The target is the lysozyme inhibitor LprI N-terminal domain-containing protein from Rhodobacterales.

Here is its sequence: MTAEKLVCDNKTLSDLDGELGRIYRLIMHGKNASIADKKILKASQRGWIKGRNDCWKSVSELTCILSSYVVRISELRIGYVDARKIKETNLSYGPIGLTCEGTKEQFWITQLHTNERFATVIGGSYIFVLSQVPTASGVKYQSQTDDVRASLWIKADVTVFQIRDGIAWNCTTFSP

And here is the starting minibinder: SLEEELEDDELTPEEMEEILRFMLKQLEKSMKAGGNPGIFPFQLRQFPYLISYFINYFRRKRRR

Computed backbone of the complex, before any changes:
Amino acid sequence: MTAEKLVCDNKTLSDLDGELGRIYRLIMHGKNASIADKKILKASQRGWIKGRNDCWKSVSELTCILSSYVVRISELRIGYVDARKIKETNLSYGPIGLTCEGTKEQFWITQLHTNERFATVIGGSYIFVLSQVPTASGVKYQSQTDDVRASLWIKADVTVFQIRDGIAWNCTTFSP
Amino acid sequence: SLEEELEDDELTPEEMEEILRFMLKQLEKSMKAGGNPGIFPFQLRQFPYLISYFINYFRRKRRR
């Protein structure tokens, strides 16, 4: 099935497509990105579309498309201040900076408030796409794939971040 | 849709050269700074997309 048809037929993907389009237009019509930066964005967005349309080659086409949208929205919010403008309908939030005791690596959290709720954690060479899971307190996300396993637990005073079976880190958040 | 907006908005050869020069400049900056493998600037994260764009662009030009 084509990526276009899957996006059209799935409400979460359709909502993510709308959000990506909203963010892209905010950047392109905003004043903070230079003319050169906008040319880079246009080219990279065309490349992104090609990558999304190649998801049929992946083990799960739906998971590949979903991850592509969630990651791209997060990247644009990290890279362009105009992407972060608040509007009446806003499905994505962040980035929120994350500083952890166990590493000097800077991580960024972006949250997606679609029907199924997601978060990304991006820093260094890491890109994690996490799904919200039930928890007794706060908000908790975890990955569904064994290859890139991670969990993120956001509580009132601390955020706990764990990669694979490693030591869970206590982290603090900040607004950029 | 955003995909429809981008279908007919093709970059000129001059604009493509500008993007390639930008990519080389970012790579040179990363090499001179002794880049930390665990820290990627936002612009370097765009390289896979830009590479995909160029490959697709040249495939389309060869077919025309």

All the structures and binding effects that follow are computed predictions, not measured results.

We begin with the binder mutant Glu5Trp + Leu50Gln. Glu5, in helix 1, forms a salt bridge with the target's Arg25, while Leu50, in helix 3, rests against the target's Ala43 and Ser44. This mutant scores far below the starting design, which remains our working design. It cannot be placed reliably on the target, so we have no new contacts to read. Losing a charge pair could be responsible, as could making a hydrophobic contact polar.

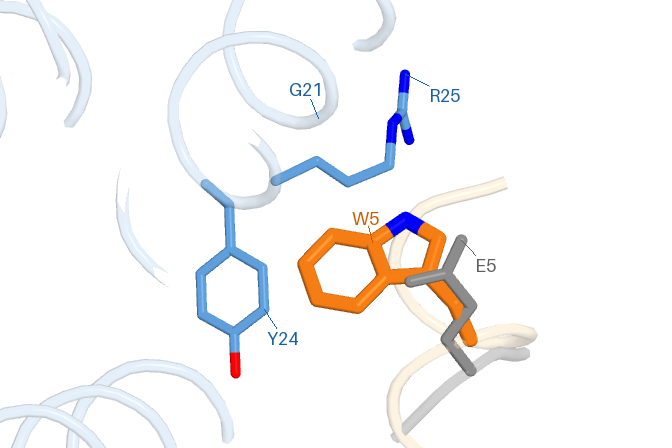
Glu5Trp near target Tyr24 and Arg25, with the old side chain gray, the new one orange and target residues blue. Here and below, any dashes link polar atoms that lie close in one sampled model; the description keeps to bonds found in a majority of the models.

Next comes Leu2Ile + Glu5Pro + Tyr49Asn. In helix 1, Leu2 touches target Tyr24 and Gln45, and Glu5 pairs with Arg25. In helix 3, Tyr49 nestles among target Ser44, Gly47, Trp48, Arg72 and Glu75, hydrogen-bonding to that glutamate. The combination is predicted to diminish binding, and we leave it behind. Asn49 retains only target Ser44 and Trp48, Ile2 just grazes Asp17, and Pro5 holds nothing steadily. Any of these losses could contribute.

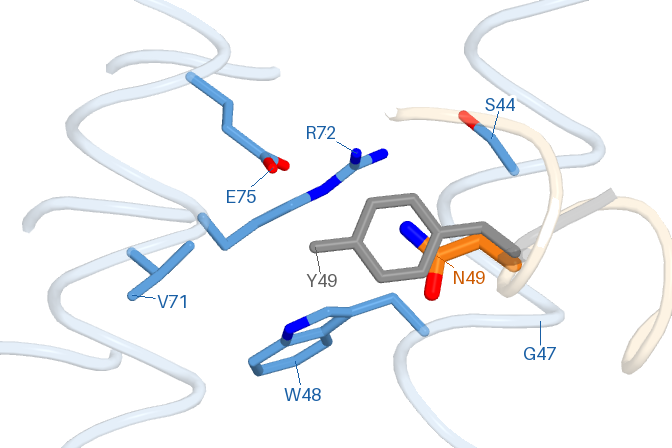
Tyr49Asn among target Ser44, Trp48, Arg72 and Glu75.

Now consider Leu11Phe + Ile39Leu + Asn56Asp. Leu11, in the loop after helix 1, only brushes target Lys39, Lys42 and Ala43. In helix 3, Ile39 skims target Glu105, and Asn56 leans on Lys50. This is a better predicted binder, and it becomes the working design. Phe11 packs against the residues leucine hardly reached, Asp56 adds a salt bridge to target Lys50, and Leu39 has no lasting partner. A broad ring suits the hydrocarbon stems of lysines and a carboxylate suits their charged tips, so both mutations may help.

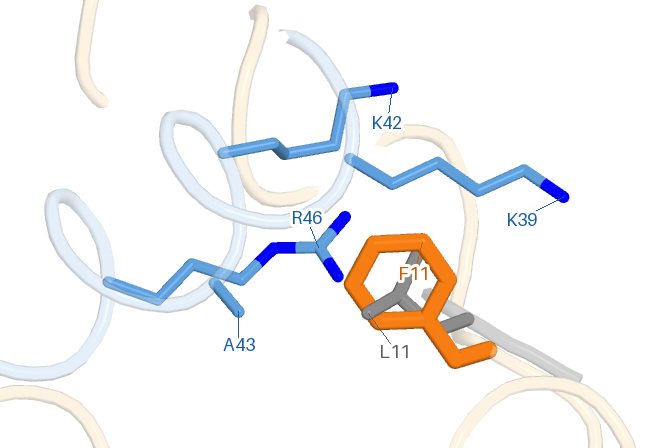
Leu11Phe beside target Lys39, Lys42 and Ala43.

What about Phe22Asn? The binder's Phe22 sits in helix 2, against target Ile40. The mutant scores about level with the working design and is not kept. Asn22 makes only glancing contact with target Ala36 and Ile40, but binder Met23 now meets Ile40, and binder Ile19 picks up Lys39 and Ala43. These neighbors may compensate for the missing ring.

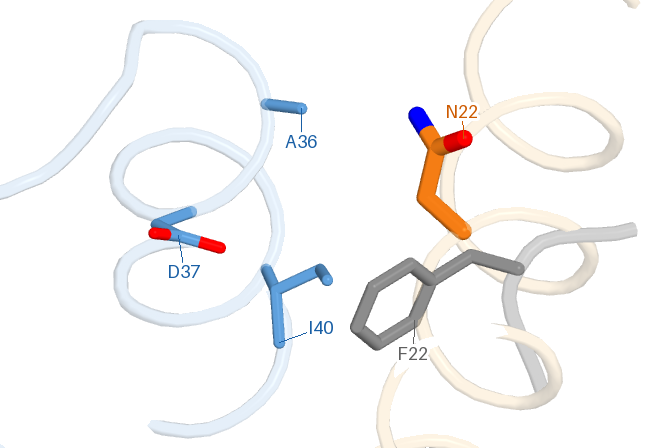
Phe22Asn near target Ala36, Asp37 and Ile40.

Leu6Glu takes us back to helix 1, where Leu6 lies among target Tyr24, Lys42, Gln45, Arg46 and Ile49, its backbone hydrogen-bonded to Arg46. The calculation disfavors this mutation, so leucine stays. Glu6 does find a hydrogen bond to target Tyr24 and a salt bridge to Arg46. Apparently these do not repay the lost packing and the cost of stripping water from a charge.

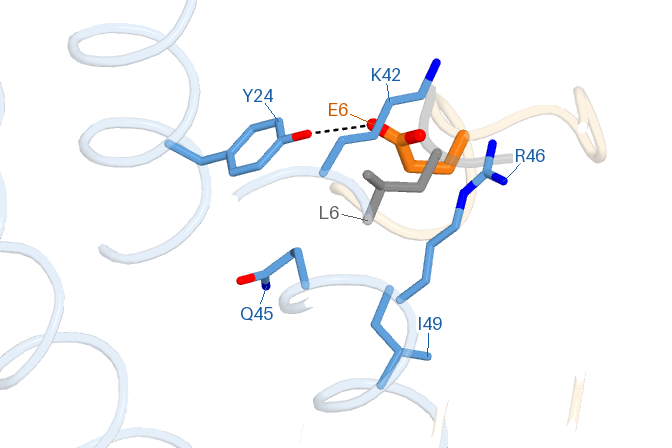
Leu6Glu among target Tyr24, Gln45, Arg46 and Ile49.

With Ser52Arg, we change a helix 3 serine that scarcely reaches target Gly47 and Lys50. Predicted binding is essentially unchanged, and we keep the serine. Arg52 lies along target Gly47, Lys50 and Gly51 and forms a salt bridge with Asp54, while binder Leu50 loses touch with target Ile40. Gains and losses may cancel, especially as exposed salt bridges are often worth little.

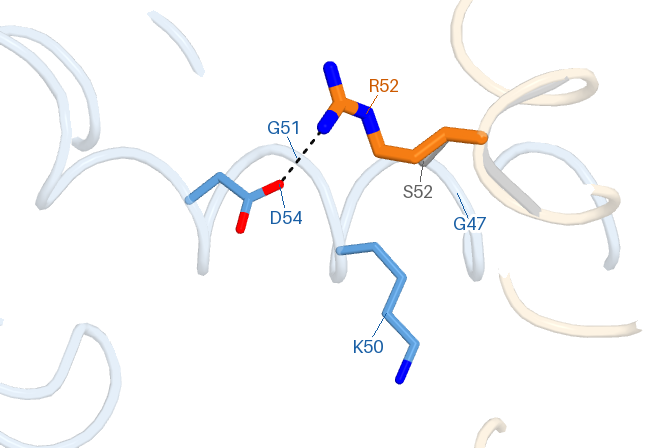
Ser52Arg alongside target Gly47, Lys50, Gly51 and Asp54.

The next mutant is Phe11Leu + Phe22Leu + Leu50Met. In the working design, Phe11 covers target Lys39, Lys42 and Ala43, Phe22 meets Ile40, and Leu50 touches Ile40, Ala43 and Ser44. The result is a far poorer predicted binder, which we discard. Leu11 hardly reaches the target, Leu22 contacts its Ala36 and Ile40, and Met50 keeps Ala43 and Ser44 but not Ile40. All three replacements are hydrophobic, so shape probably matters here, although we cannot single out one position.

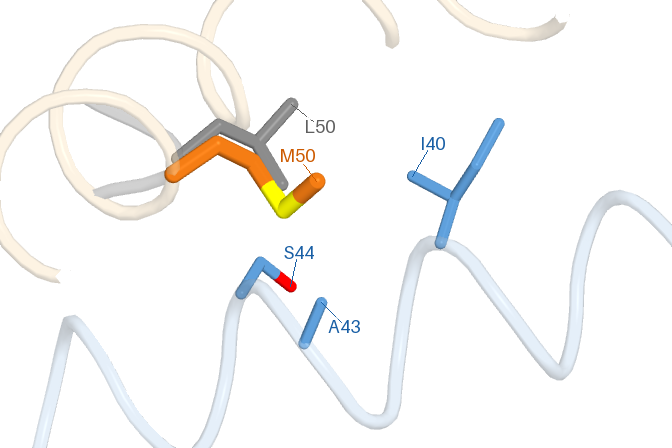
Leu50Met facing target Ile40, Ala43 and Ser44.

Leu50Ser changes only that helix 3 leucine, with its contacts to target Ile40, Ala43 and Ser44. It is predicted to diminish binding sharply and is dropped. No dependable bound arrangement emerges. This time the effect belongs to position 50 alone, and I would infer that a small polar side chain cannot replace leucine's close hydrophobic fit against the target helix. Losing that fit may also explain the mutant containing Leu50Gln.

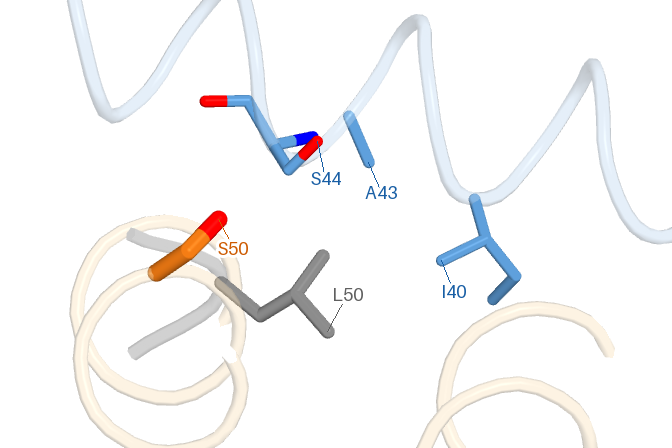
Leu50Ser near target Ile40, Ala43 and Ser44, with the mutant laid onto the earlier design's pose.

Now take Leu6Gly, which removes the side chain lying among target Tyr24, Lys42, Gln45, Arg46 and Ile49. It scores below the working design and is not carried forward. Gly6 makes no persistent contact. Glycine may also loosen the helix, but lost leucine packing is the simplest explanation that covers both glycine and glutamate here.

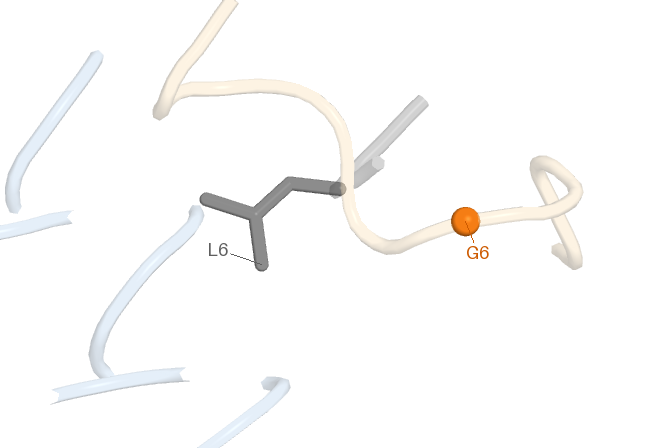
Leu6Gly, with the old binder laid onto the new pose and no target residue close enough to draw.

Gly38Ala adds a methyl group in helix 3, where Gly38 only grazes target Glu105 and Gly124. The calculation has no real preference, so glycine remains. Ala38 finds no steady partner, suggesting that a methyl group is tolerated but too short to contribute.

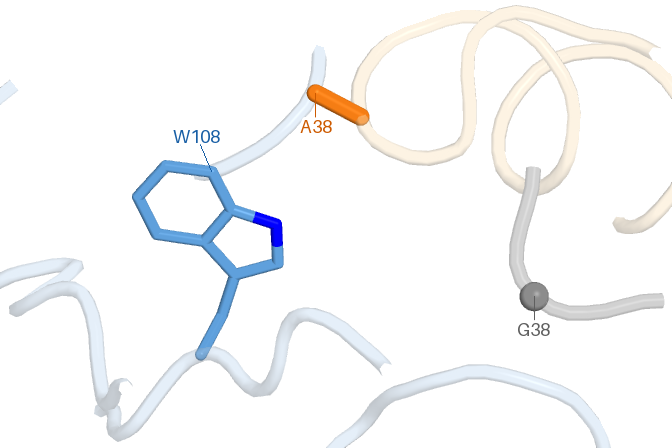
Gly38Ala near target Trp108, with the old binder laid onto the new pose.

In Met23Ala + Pro41Arg, the mutations fall in helices 2 and 3, at residues with no consistent target contact. The pair is predicted to boost binding and gives us a new working design. Ala23 settles against target Ile40, and Arg41 touches Gly124 and forms a salt bridge with Glu105. Binder Ile19 and Phe22 gain packing, although binder Glu15 and Glu18 lose their bridges to target Lys39. Perhaps alanine lets helix 2 sit closer while arginine extends the interface, but we cannot separate their contributions.

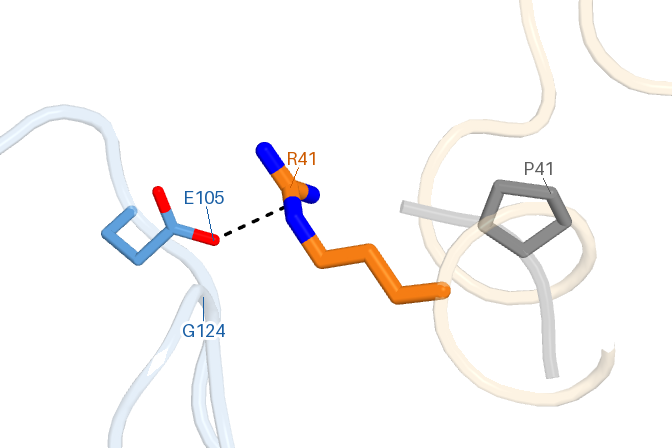
Pro41Arg beside target Glu105 and Gly124.

On that background comes Gly38Ile, at a glycine that now has no steady target contact. This mutant is favored by the calculation and becomes the working design. Ile38 packs among target Ile78, Gln106, Phe107, Trp108 and Gly123. Binder Leu39 now joins it on Ile78 and Trp108, and binder Arg41 hydrogen-bonds to the backbone of target Gly124, though binder Asp9 loses its salt bridges. Isoleucine seems to reach a hydrophobic patch that alanine could not, bearing in mind that alanine was tried before Ala23 and Arg41 arrived.

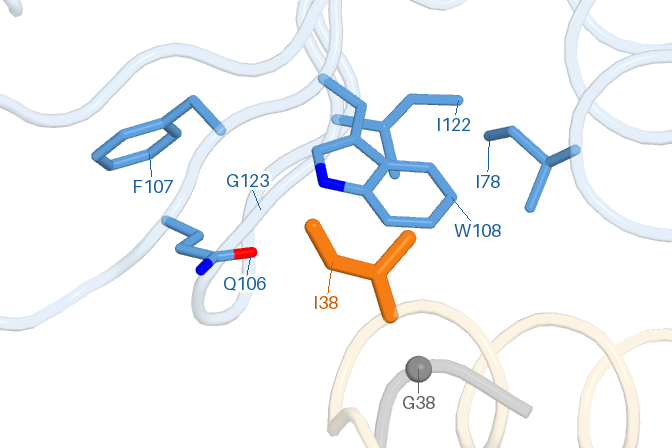
Gly38Ile among target Ile78, Gln106, Phe107, Trp108 and Gly123.

Next is Leu2Thr + Tyr53Glu. Leu2 now touches target Leu20, Gly21, Tyr24 and Gln45. Tyr53, in helix 3, rests on target Ala43 and Arg46 and hydrogen-bonds to that arginine. We get a poorer predicted binder and keep neither mutation. Thr2 preserves most of leucine's contacts and adds a hydrogen bond to target Gln45, while Glu53 leaves Ala43 and pairs with Lys50. Reduced nonpolar surface at either position could be the cost.

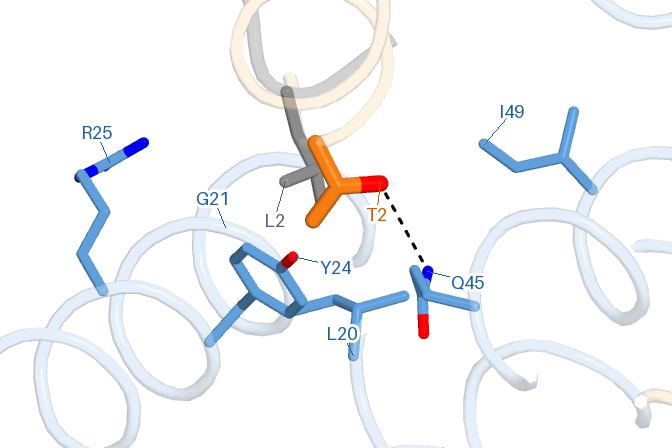
Leu2Thr near target Leu20, Gly21, Tyr24 and Gln45.

Glu3Tyr + Phe11Lys + Arg41Phe spans the binder. Glu3, in helix 1, touches target Ile49 and pairs with Arg52, close to the like charge of target Glu4. Phe11 covers target Lys39, Lys42 and Ala43, and Arg41 hydrogen-bonds to the target backbone from Gly124 to Tyr126. The mutant scores below the working design and is set aside. Tyr3 hydrogen-bonds to target Glu4 but gives up the salt bridge. Lys11 loses the ring's packing and brings positive charge near target Arg46. Phe41 touches target Ile122 and Ile127 but cannot supply arginine's hydrogen bonds. Each change is a plausible contributor.

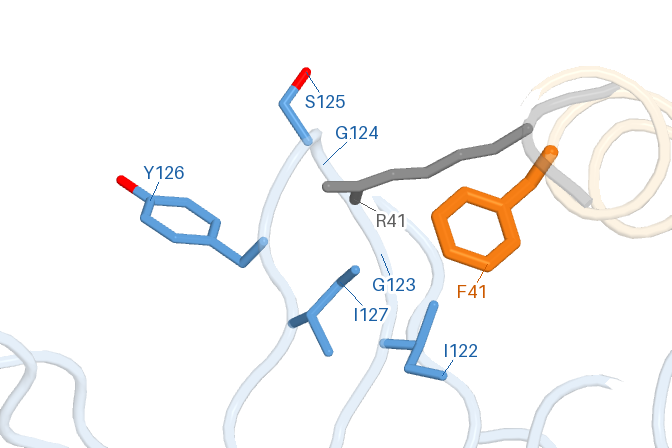
Arg41Phe beside target residues Ile122 through Ile127.

Phe42Val + Leu50Val + Tyr53Glu lies entirely within helix 3. Phe42 contacts target Glu75, Gly79 and Tyr80, Leu50 contacts Ala43 and Ser44, and Tyr53 contacts Ala43 and Arg46. The calculation disfavors the set, leaving the working design unchanged. Val42 touches target Glu75 and Ile78, Val50 keeps only Ser44, and Glu53 bridges to Arg46 and Lys50. The new charge pairs apparently cannot make up for shrinking these side chains.

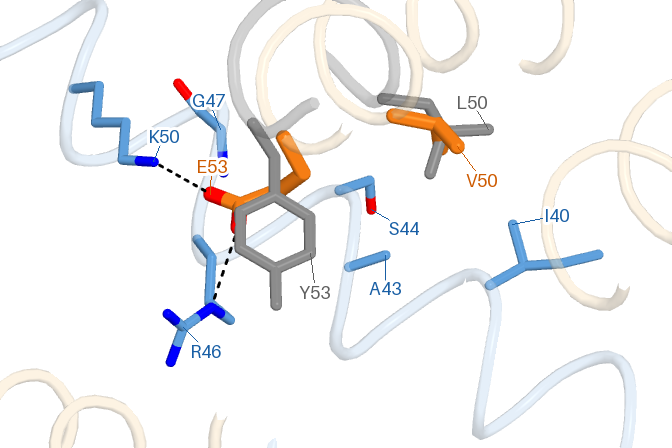
Tyr53Glu and Leu50Val facing target Ala43, Ser44, Arg46 and Lys50.

Tyr53Glu + Arg62Tyr changes the tyrosine on target Ala43 and Arg46, along with an arginine near the end of helix 3 that has no regular target partner. Together they are predicted to diminish binding, and neither is retained. Glu53 pairs with target Arg46 and Lys50, while Tyr62 remains unengaged, so suspicion falls on position 53.

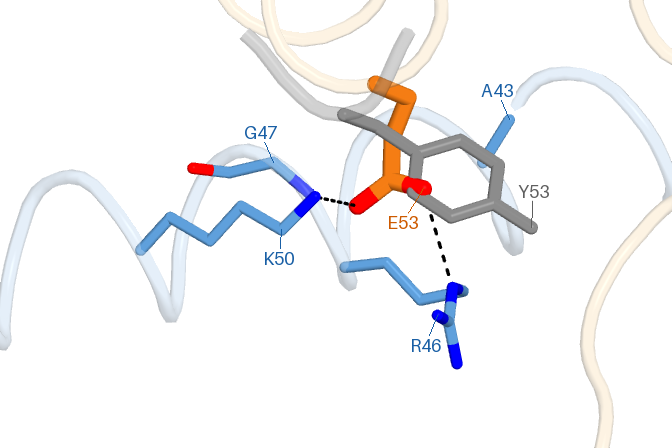
Tyr53Glu in the double mutant, near target Ala43, Arg46 and Lys50.

What happens with Tyr53Glu alone, replacing just the ring that meets target Ala43 and Arg46? It is a poorer predicted binder, so tyrosine stays. Glu53 forms salt bridges with target Arg46 and Lys50 but loses Ala43, and the backbone of binder Asp9 loses its hydrogen bond to target Arg46. This mutation is therefore unfavorable by itself. Even beside positive charges, the ring's packing and hydrogen bond seem worth more than a carboxylate.

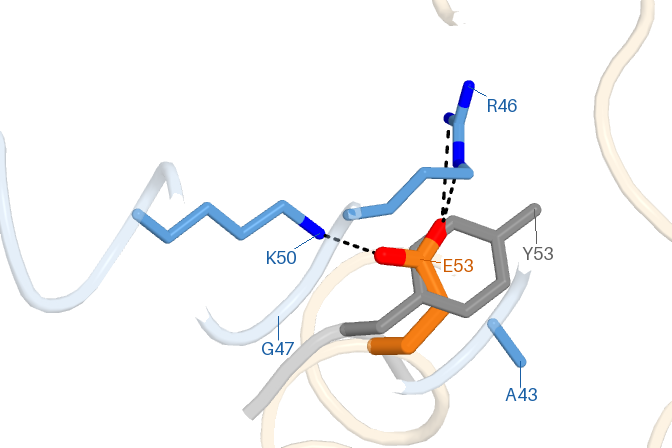
Tyr53Glu alone, near target Ala43, Arg46, Gly47 and Lys50.

Now consider Glu10Arg + Asp56Gly. Glu10, in the loop, lightly touches target Arg46, and Asp56 packs against and pairs with target Lys50. This mutant scores below the working design and is not adopted. Arg10 still only skims Arg46, and Gly56 loses its hold on the target. The missing salt bridge is a likely cause, though a more flexible helix or added positive charge near Arg46 could also matter.

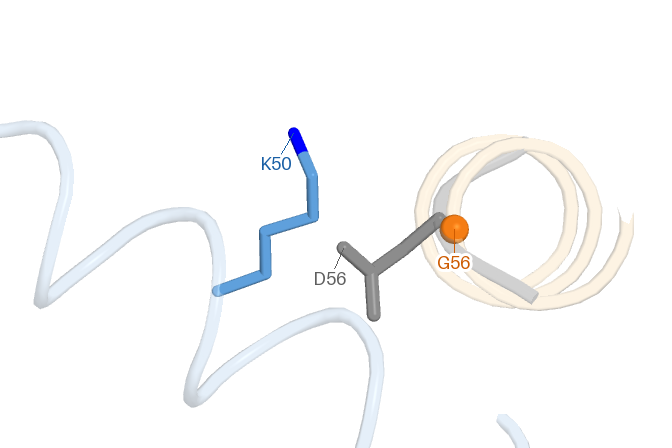
Asp56Gly opposite target Lys50.

The best design overall is thus the one reached with Gly38Ile, carrying Leu11Phe + Met23Ala + Gly38Ile + Ile39Leu + Pro41Arg + Asn56Asp. It is a far better predicted binder than the start, with a confidently modelled interface.

Here is its sequence: SLEEELEDDEFTPEEMEEILRFALKQLEKSMKAGGNPILFRFQLRQFPYLISYFIDYFRRKRRR

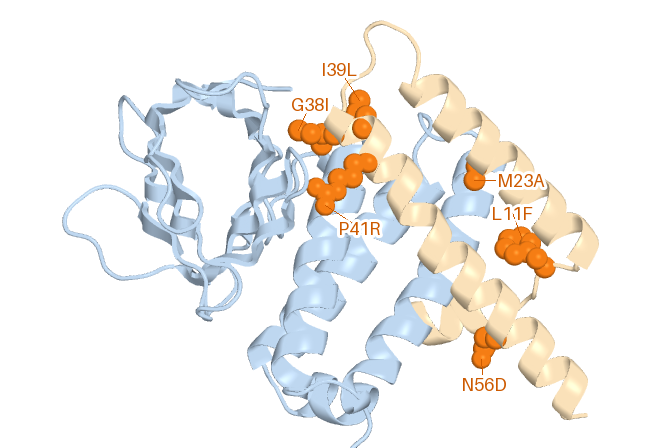
The whole final complex, with the target pale blue, the binder pale orange and side chains that differ from the start as orange spheres.

So what does this target want? The predictions favor close packing along binder helix 3. Leucine at 50 against target Ala43 and Ser44, tyrosine at 53 against Ala43 and Arg46, and isoleucine at 38 against Ile78 and Trp108 are each supported by a single mutation. So is leucine at 6 in helix 1, against target Tyr24, Gln45 and Arg46.

With less certainty, because they changed only in combination, the predictions favor aromatic rings at binder positions 11, 42 and 49, leucine at 2 and a small alanine at 23. The same goes for arginine at 41, donating hydrogen bonds to the target backbone around Gly124, and aspartate at 56, facing target Lys50.

The calculations argue most strongly against a small or polar residue at 50, and also against glycine or glutamate at 6 and glutamate at 53. They tolerate asparagine at 22 and arginine at 52 without rewarding either. Although this target offers many lysines and arginines, the predictions favor keeping well-packed hydrophobic and aromatic side chains over trading them for salt bridges.